Engineer: The target is thioredoxin: MTENLTKETFLKKVFNFEEHKEWKFEGDKPALIDFYADWCGPCKALAPVLEELSNEYAGKINIYKIDTEAEQELAAAFDIRSIPSMLFCPVGEAPQMANGALPKTQLVQIIRDVLKVEK

The starting antibody Fv is: VH: EVQLLESGGGLVQPGGSLRLSCAASGFTIYITQMSWVRQAPGKGLEWVSSIYSDGGSKYYADSVKGRFTISRDNSKNTLYLQMNSLRAEDTAVYYCARRGFFNPGVAGFQQVWGQGTTVTVSS VL: QAVLTQPASLSASPGASASLTCTLRSGLDFDDDSIYWYQQKPGSPPQYLLRYSSDSFKQQGSGVPSRFSGSKDASANAGILLISGLQSEDEADYYCMIDTIEGWVFGGGTKLTVL

Co-folded model of the target and the binder:
Amino acid sequence: MTENLTKETFLKKVFNFEEHKEWKFEGDKPALIDFYADWCGPCKALAPVLEELSNEYAGKINIYKIDTEAEQELAAAFDIRSIPSMLFCPVGEAPQMANGALPKTQLVQIIRDVLKVEK
Amino acid sequence: EVQLLESGGGLVQPGGSLRLSCAASGFTIYITQMSWVRQAPGKGLEWVSSIYSDGGSKYYADSVKGRFTISRDNSKNTLYLQMNSLRAEDTAVYYCARRGFFNPGVAGFQQVWGQGTTVTVSS
Amino acid sequence: QAVLTQPASLSASPGASASLTCTLRSGLDFDDDSIYWYQQKPGSPPQYLLRYSSDSFKQQGSGVPSRFSGSKDASANAGILLISGLQSEDEADYYCMIDTIEGWVFGGGTKLTVL
Repeated sequence: MTENLTKETFLKKVFNFEEHKEWKFEGDKPALIDFYADWCGPCKALAPVLEELSNEYAGKINIYKIDTEAEQELAAAFDIRSIPSMLFCPVGEAPQMANGALPKTQLVQIIRDVLKVEK
Repeated sequence: EVQLLESGGGLVQPGGSLRLSCAASGFTIYITQMSWVRQAPGKGLEWVSSIYSDGGSKYYADSVKGRFTISRDNSKNTLYLQMNSLRAEDTAVYYCARRGFFNPGVAGFQQVWGQGTTVTVSS
Repeated sequence: QAVLTQPASLSASPGASASLTCTLRSGLDFDDDSIYWYQQKPGSPPQYLLRYSSDSFKQQGSGVPSRFSGSKDASANAGILLISGLQSEDEADYYCMIDTIEGWVFGGGTKLTVL
């Protein structure tokens, strides 16, 4: 299942940017983080796809969500200018960010290419 | 490490066409926003075009709109700029660039530029 | 009407500070937009120096000395690149840029001379 993050849980589970100047991923599994808002139509269309992927990749990746209206400081930290935007955090490598809603087939390809995880 | 390498520049006559390539390594080109920027001899920097992650959201400077097309080939991890109906004013060094996206001083997320490829449009 | 205006040239002495301005056209406002700064030496590609949105949201480019810093001056509607402790190798062209959703906008550049 997908999990909503606050600033506090983001610092603990993803990256504590208050303590580290360089990327240090806190998770033991790769992560996908969806920046969204309730008013965003494409975000609503993406949400069920992310729930499907969370089930299909259970135990292999974590799928998180950040409500940009509730977590404005996190949205600013990642320079979010459009939603949805997704941050892909592999273990041991630099993260990458995608903008816009992407079809499930492209998300599976990104999980393979960036997060290095097969279904 | 993240690297961008432009190629495909050269000498071309006015009215001609040329296709520039930008090969990416160290990151996945289709996931991020990519841009072309040019610099005419002795002049400043001019943004040319950008393509977004969805591959369908493309933007062009007014000076090139209708003549240039940005695209990418995800299987080759390569960005392209197709330049048609070239004019003397298009003579420049062309750079490709990846947008940076994380604010708190993390070196791996900063904007990255290639070395450039030179296009000369001359009779 | 240029969106971003930079003075064409600026001179300063070694060891001094240079304050390079990037002024947004009247009627426009930086708000939370990041201002990007680039250094370019003759015959070389531009190099990313830093990005500044606010003191809480800024980024130093990799390997860029801390003597380079960014700020905003709301009263002048301008972004500022401050270079302290000027060295002869700081002589270069400097560009500002804003990243809009529909494209990037560059200033015209400032030639900094260190005498």

Analyst: All structures and effects here come from a prediction model, with no binding measured.

Engineer: With each chain numbered sequentially, what does VH F27N+Y30Q+F101W do?

Analyst: Predicted affinity decreases sharply, so the starting design remains the parent. There, VH F27 grazes target Q96, VH Y30 lies against target I110 and hydrogen-bonds to D113, and VH F101 rests on target L87, P95, Q96 and M97. The variant cannot be placed reliably. Glutamine may lose the tyrosine's packing and tryptophan may be too bulky, but neither effect is isolated.

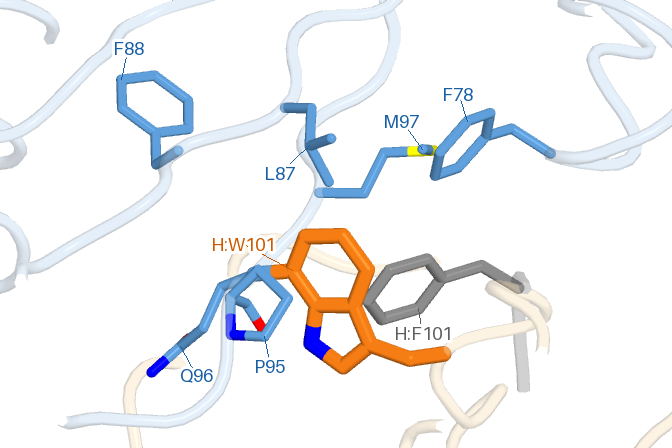
VH F101W beside target L87, P95, Q96 and M97, with the old side chain gray, the new one orange and target residues blue. Dashes in these pictures mark polar contacts in a single prediction; the text counts only contacts that most of the models share.

Engineer: What about VH F101I+F102S with VL I101G?

Analyst: Predicted binding is essentially unchanged, and the parent stays. VH I101 keeps target P95, Q96 and M97 and trades L87 for F78, suggesting that an aliphatic group can serve here. VH S102 loses the ring's packing against target F15, F17, A77 and F78, while VL 101 only brushes target R81 either way. New contacts elsewhere, including VH Y52 against target S82, may offset the losses.

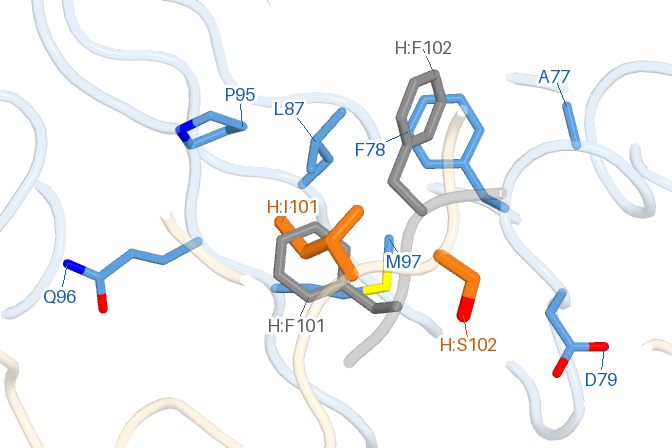
VH F101I+F102S near target A77, F78, P95, Q96 and M97.

Engineer: How does VH Y30R+S53F with VL S34W fare?

Analyst: It is expected to reduce affinity greatly and is dropped. In the parent, VH S53 sits against target A98 and N99, hydrogen-bonding to the latter's backbone, and VL S34 skims target D79. Large rings may not fit where these serines sit, and the VH Y30 ring is gone too. With no dependable model of the complex, that remains inference.

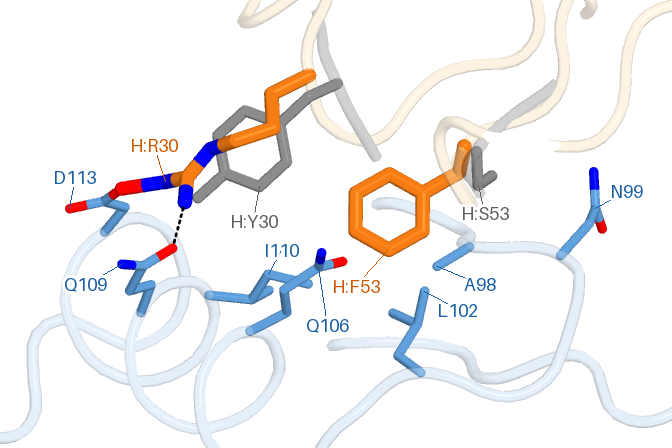
VH Y30R+S53F near target A98, N99, I110 and D113.

Engineer: And VH Y30T with VL R51T+F57V?

Analyst: Predicted binding is strongly reduced, so nothing carries forward. The swaps remove the tyrosine that meets target I110 and D113, the VL framework arginine that forms a salt bridge with target D79, and the CDR-L2 ring lying on target E73, A76 and A77. Shorter side chains plausibly cannot reach these partners, though the variant's position on the target is uncertain.

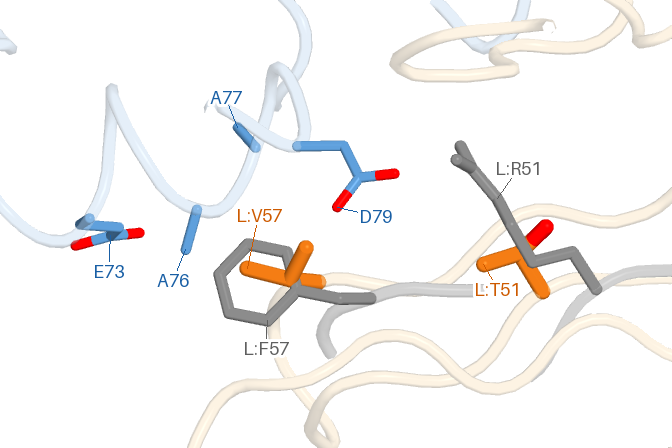
VL R51T+F57V near target E73, A76, A77 and D79.

Engineer: What happens with VH F27S+F102V and VL F57L?

Analyst: Predicted affinity decreases, and the parent is kept. VH S27 gains a hydrogen bond to target Q96, but VH V102 only skims the surface, and VL L57 holds on to target A76 alone. Thinner packing may outweigh the new bond. Since serine at VH 102 is tolerated in another combination, losing that ring is not a sufficient explanation.

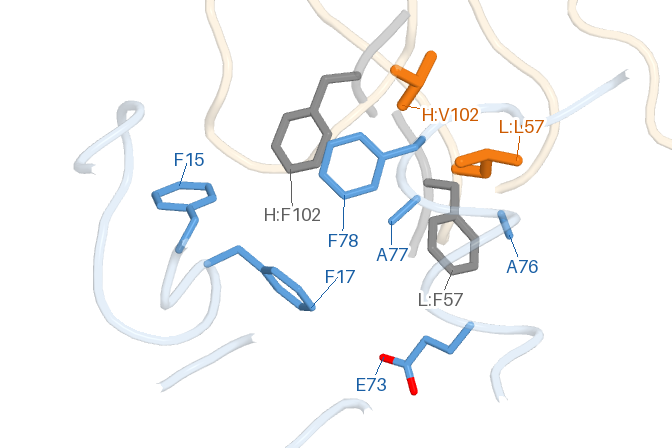
VH F102V and VL F57L near target F15, F17, A76, A77 and F78.

Engineer: What does VH N103L do?

Analyst: This swap is expected to enhance affinity, and the variant becomes the parent. The asparagine, in CDR-H3, lies against target A77 with a backbone-to-backbone hydrogen bond. Leucine instead nestles among target W23, F78 and L87, and burying a nonpolar side chain in that hydrophobic patch probably explains the gain. The surroundings shift too: VH P104 gains target F78, VH F102 gains target D79, and VH Y30 bonds to the backbone of target Q109. Meanwhile VH R99 loses its salt bridge to target D79, and VH S53 its packing against target A98 and N99.

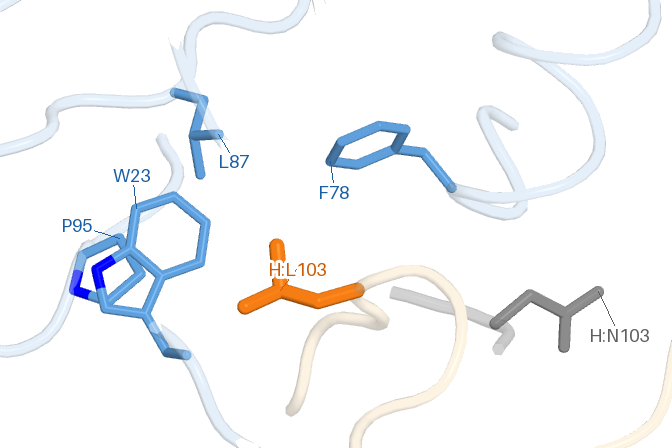
VH N103L near target W23, F78, L87 and P95, with the old binder laid onto the new pose.

Engineer: How about VH D54Y+V106I with VL S34H?

Analyst: Predicted binding is reduced relative to the new parent, which stays. Locally, every swap adds contact: VH Y54 meets target Q106, VH I106 adds target K21 and W23 to F15 and E22, and VL H34 exchanges a hydrogen bond to target R81 for one to D79. However, VH I31 loses target F88 and M97, and VH Y30 its bond to target Q109. The added bulk may unseat CDR-H1.

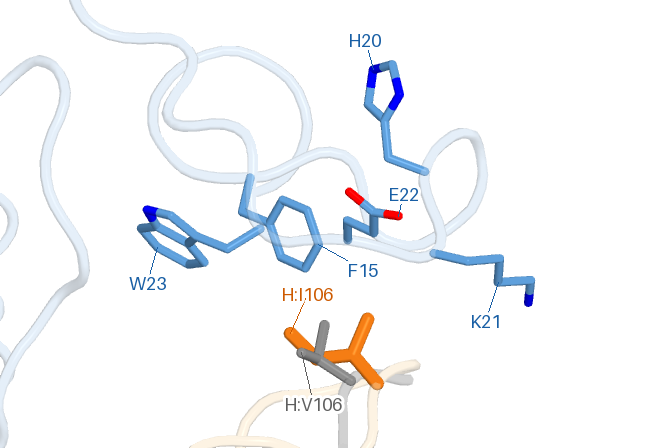
VH V106I near target F15, K21, E22 and W23.

Engineer: What is the effect of VH F102H?

Analyst: Predicted affinity holds about steady, and the swap is not adopted. Histidine keeps the contact with target D79 and adds F78, while VH F109 loses target W23. This position apparently accepts a more polar ring.

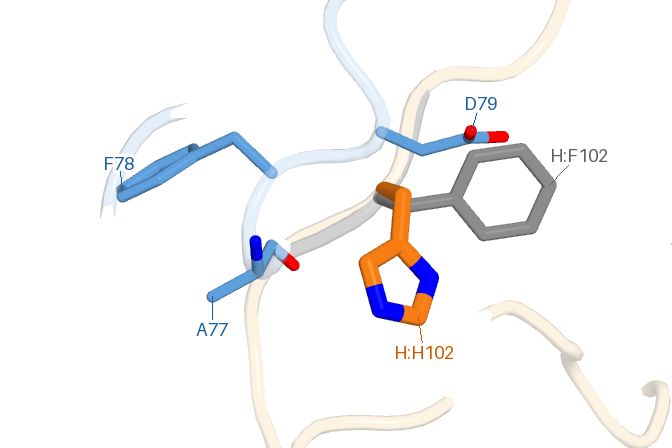
VH F102H near target A77, F78 and D79.

Engineer: And VL D33H?

Analyst: No real change in affinity is expected, so aspartate stays. Its salt bridge with target R81 gives way to a glancing contact. That pair seems to contribute little, perhaps because water competes for the charged groups.

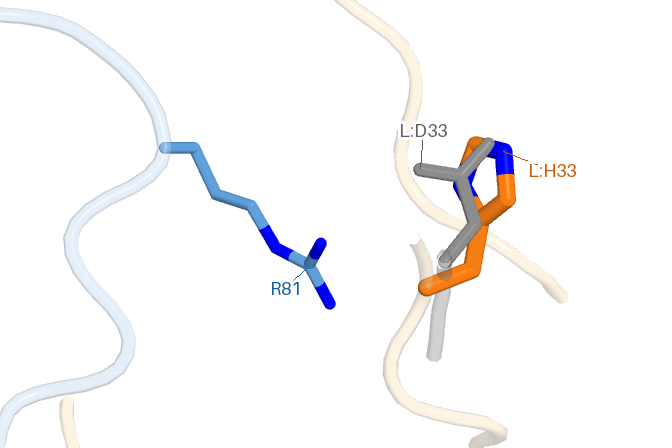
VL D33H beside target R81.

Engineer: What comes of VH I31E with VL S34D+Y36H?

Analyst: Predicted affinity decreases steeply, and the variant is set aside. The parent's VH I31 sits in a largely nonpolar site formed by target F88, Q96, M97, A98 and I110, where burying glutamate would probably be costly. VL S34 bonds to target R81 and VL Y36 grazes target D79, which a new aspartate nearby might repel. No trustworthy bound structure emerges to settle either idea.

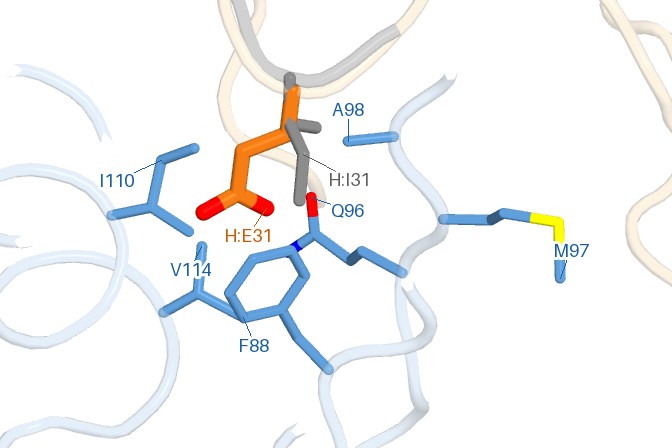
VH I31E near target F88, M97, A98 and I110, with the variant laid onto the earlier design's pose.

Engineer: How does VH F27Q+T28H+F101H compare?

Analyst: Predicted binding is greatly reduced, and the parent stands. VH Q27 gains a hydrogen bond to target Q96, but VH H28 gives up threonine's backbone bond to that residue and its contact with target V114, meeting D113 instead. VH H101 retains only target M97, and VH I31 loses target F88 and M97. Eroded hydrophobic packing is a likely cause, though no single swap can be blamed.

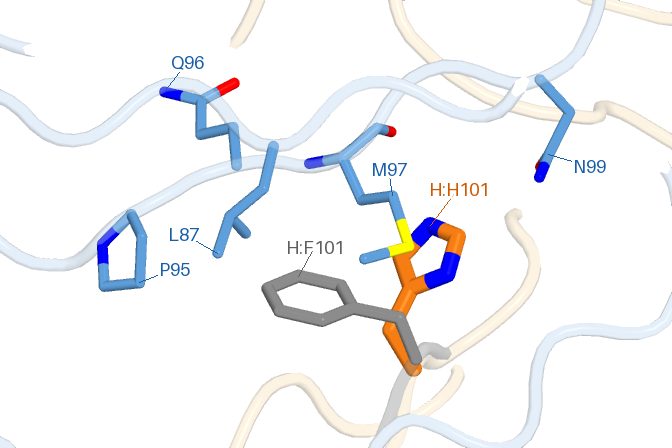
VH F101H near target L87, P95, Q96 and M97.

Engineer: What about VL F57W?

Analyst: It leaves predicted affinity much the same and is not kept. Phenylalanine in this parent rests on target A76, while tryptophan also covers E73 and A77. The contacts do not explain why the wider coverage brings no gain.

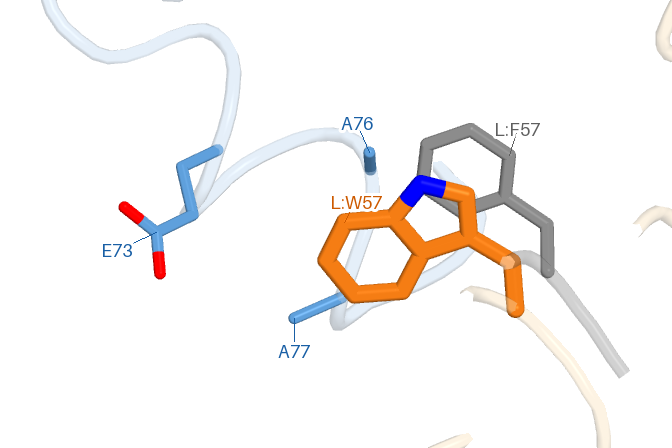
VL F57W near target E73, A76 and A77.

Engineer: What does VH F101Y do?

Analyst: It is expected to reduce affinity, so phenylalanine stays. Tyrosine keeps target Q96 and M97 and hydrogen-bonds to the backbone of P95, but no longer packs against L87 or P95. The only chemical difference is a hydroxyl, which suggests that nonpolar fit is worth more here than an extra bond. That agrees with the isoleucine and histidine variants.

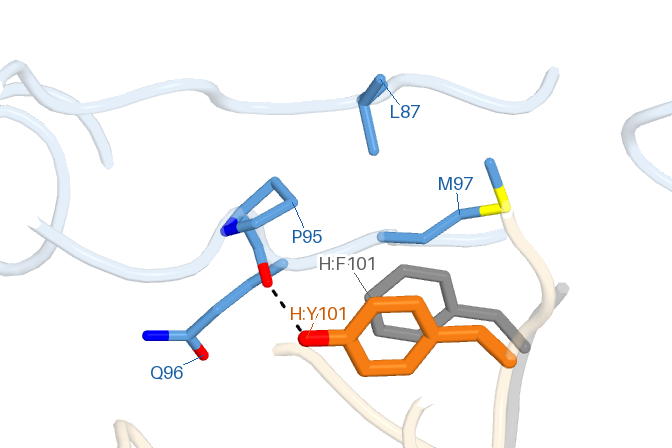
VH F101Y near target L87, P95, Q96 and M97.

Engineer: And VH I31V+S53A with VL S34N?

Analyst: Predicted affinity increases, and all three swaps pass into the parent. VH V31 stays nonpolar, keeping target A98 and I110 while giving up F88, Q96 and M97. VH A53 preserves a backbone hydrogen bond to target Q106, which needs no serine hydroxyl. VL N34 bonds to target D79 instead of R81, and VH R99 gains a bond to target N99. The rearranged polar contacts may help, but credit cannot be divided, and VL H34 also reaches target D79 in a variant with lower predicted affinity.

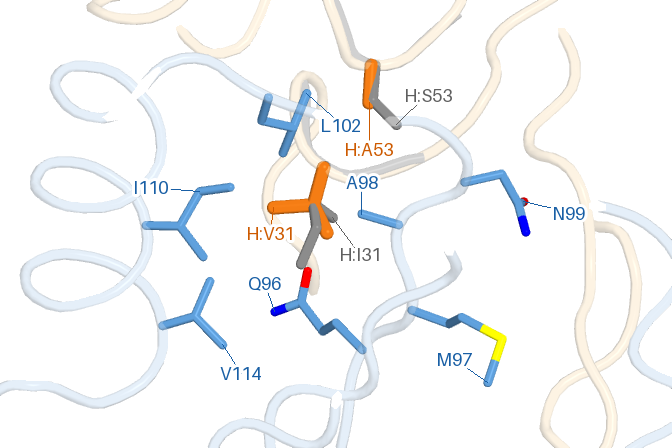
VH I31V+S53A near target A98, N99, L102 and I110.

Engineer: How does VH P104G fare?

Analyst: Predicted binding is about unchanged, so proline remains. Glycine gives up packing against target F17, A77 and F78 but forms a backbone-to-backbone bond with A77, while VH L103 loses target L87. The new bond may compensate for the lost packing.

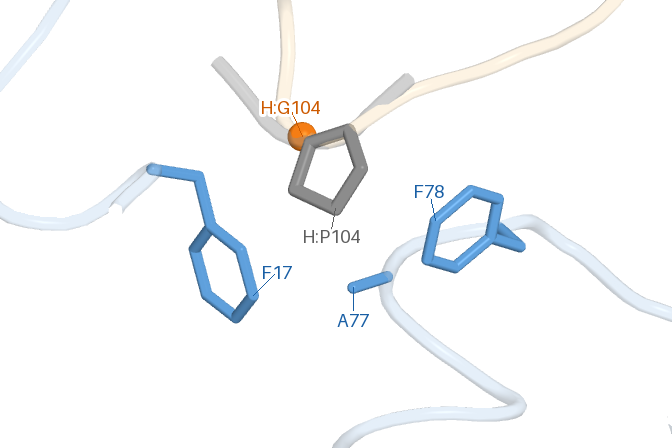
VH P104G near target F17, A77 and F78.

Engineer: What happens with VH T28A+F102P+P104G?

Analyst: Predicted affinity decreases, and the parent is retained. VH A28 loses the backbone bond to target Q96 and only brushes V114. VH P102 still meets target F78 and D79, but VH G104 now finds no lasting partner. VH V31, R99 and L103 lose target A98, N99 and L87 respectively, despite gains such as a bond from VH T32 to the backbone of target M97. Moving the proline may reshape CDR-H3, though the threonine loss could also matter.

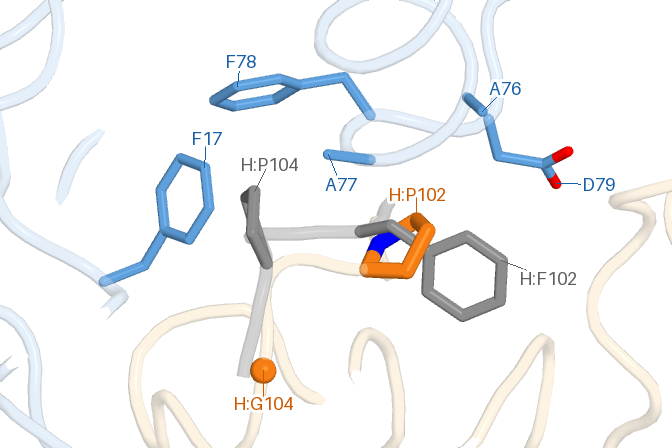
VH F102P+P104G near target F17, A77, F78 and D79.

Engineer: Which design is best overall?

Analyst: The one carrying VH I31V+S53A+N103L and VL S34N. Its predicted binding is greatly improved over the start, and its interface is modelled with confidence. Its sequence is: VH: EVQLLESGGGLVQPGGSLRLSCAASGFTIYVTQMSWVRQAPGKGLEWVSSIYADGGSKYYADSVKGRFTISRDNSKNTLYLQMNSLRAEDTAVYYCARRGFFLPGVAGFQQVWGQGTTVTVSS VL: QAVLTQPASLSASPGASASLTCTLRSGLDFDDDNIYWYQQKPGSPPQYLLRYSSDSFKQQGSGVPSRFSGSKDASANAGILLISGLQSEDEADYYCMIDTIEGWVFGGGTKLTVL

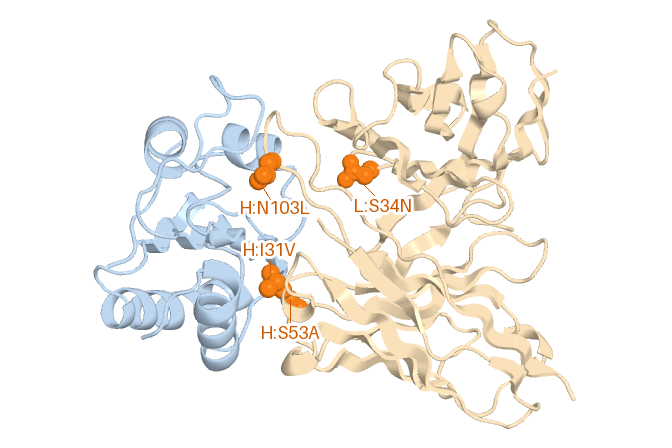
The final complex, with the target pale blue, the binder pale orange and side chains that differ from the start as orange spheres.

Engineer: What does this target want from a binder?

Analyst: The predictions favor a nonpolar CDR-H3. The clearest evidence, from single swaps, supports leucine at VH 103 against target W23, F78 and L87, and phenylalanine over tyrosine at VH 101 against target P95, Q96 and M97.

Combined swaps give less certain support to VH T28 against target Q96 and V114, VH Y30 along the target helix from Q106 to D113, an aliphatic residue at VH 31 and a small one at VH 53. Target D79 is met by polar partners, VL R51 and N34. There seems to be more latitude at VH 102 and 104 and at VL 33 and 57, where the single swaps change little.

The predictions disfavor polar rings at VH 101, along with combinations that replace VH T28 or Y30, put a charge at VH 31, or crowd VH 53 and VL 34 with large rings. They favor preserving the central hydrophobic packing over adding contacts at its expense.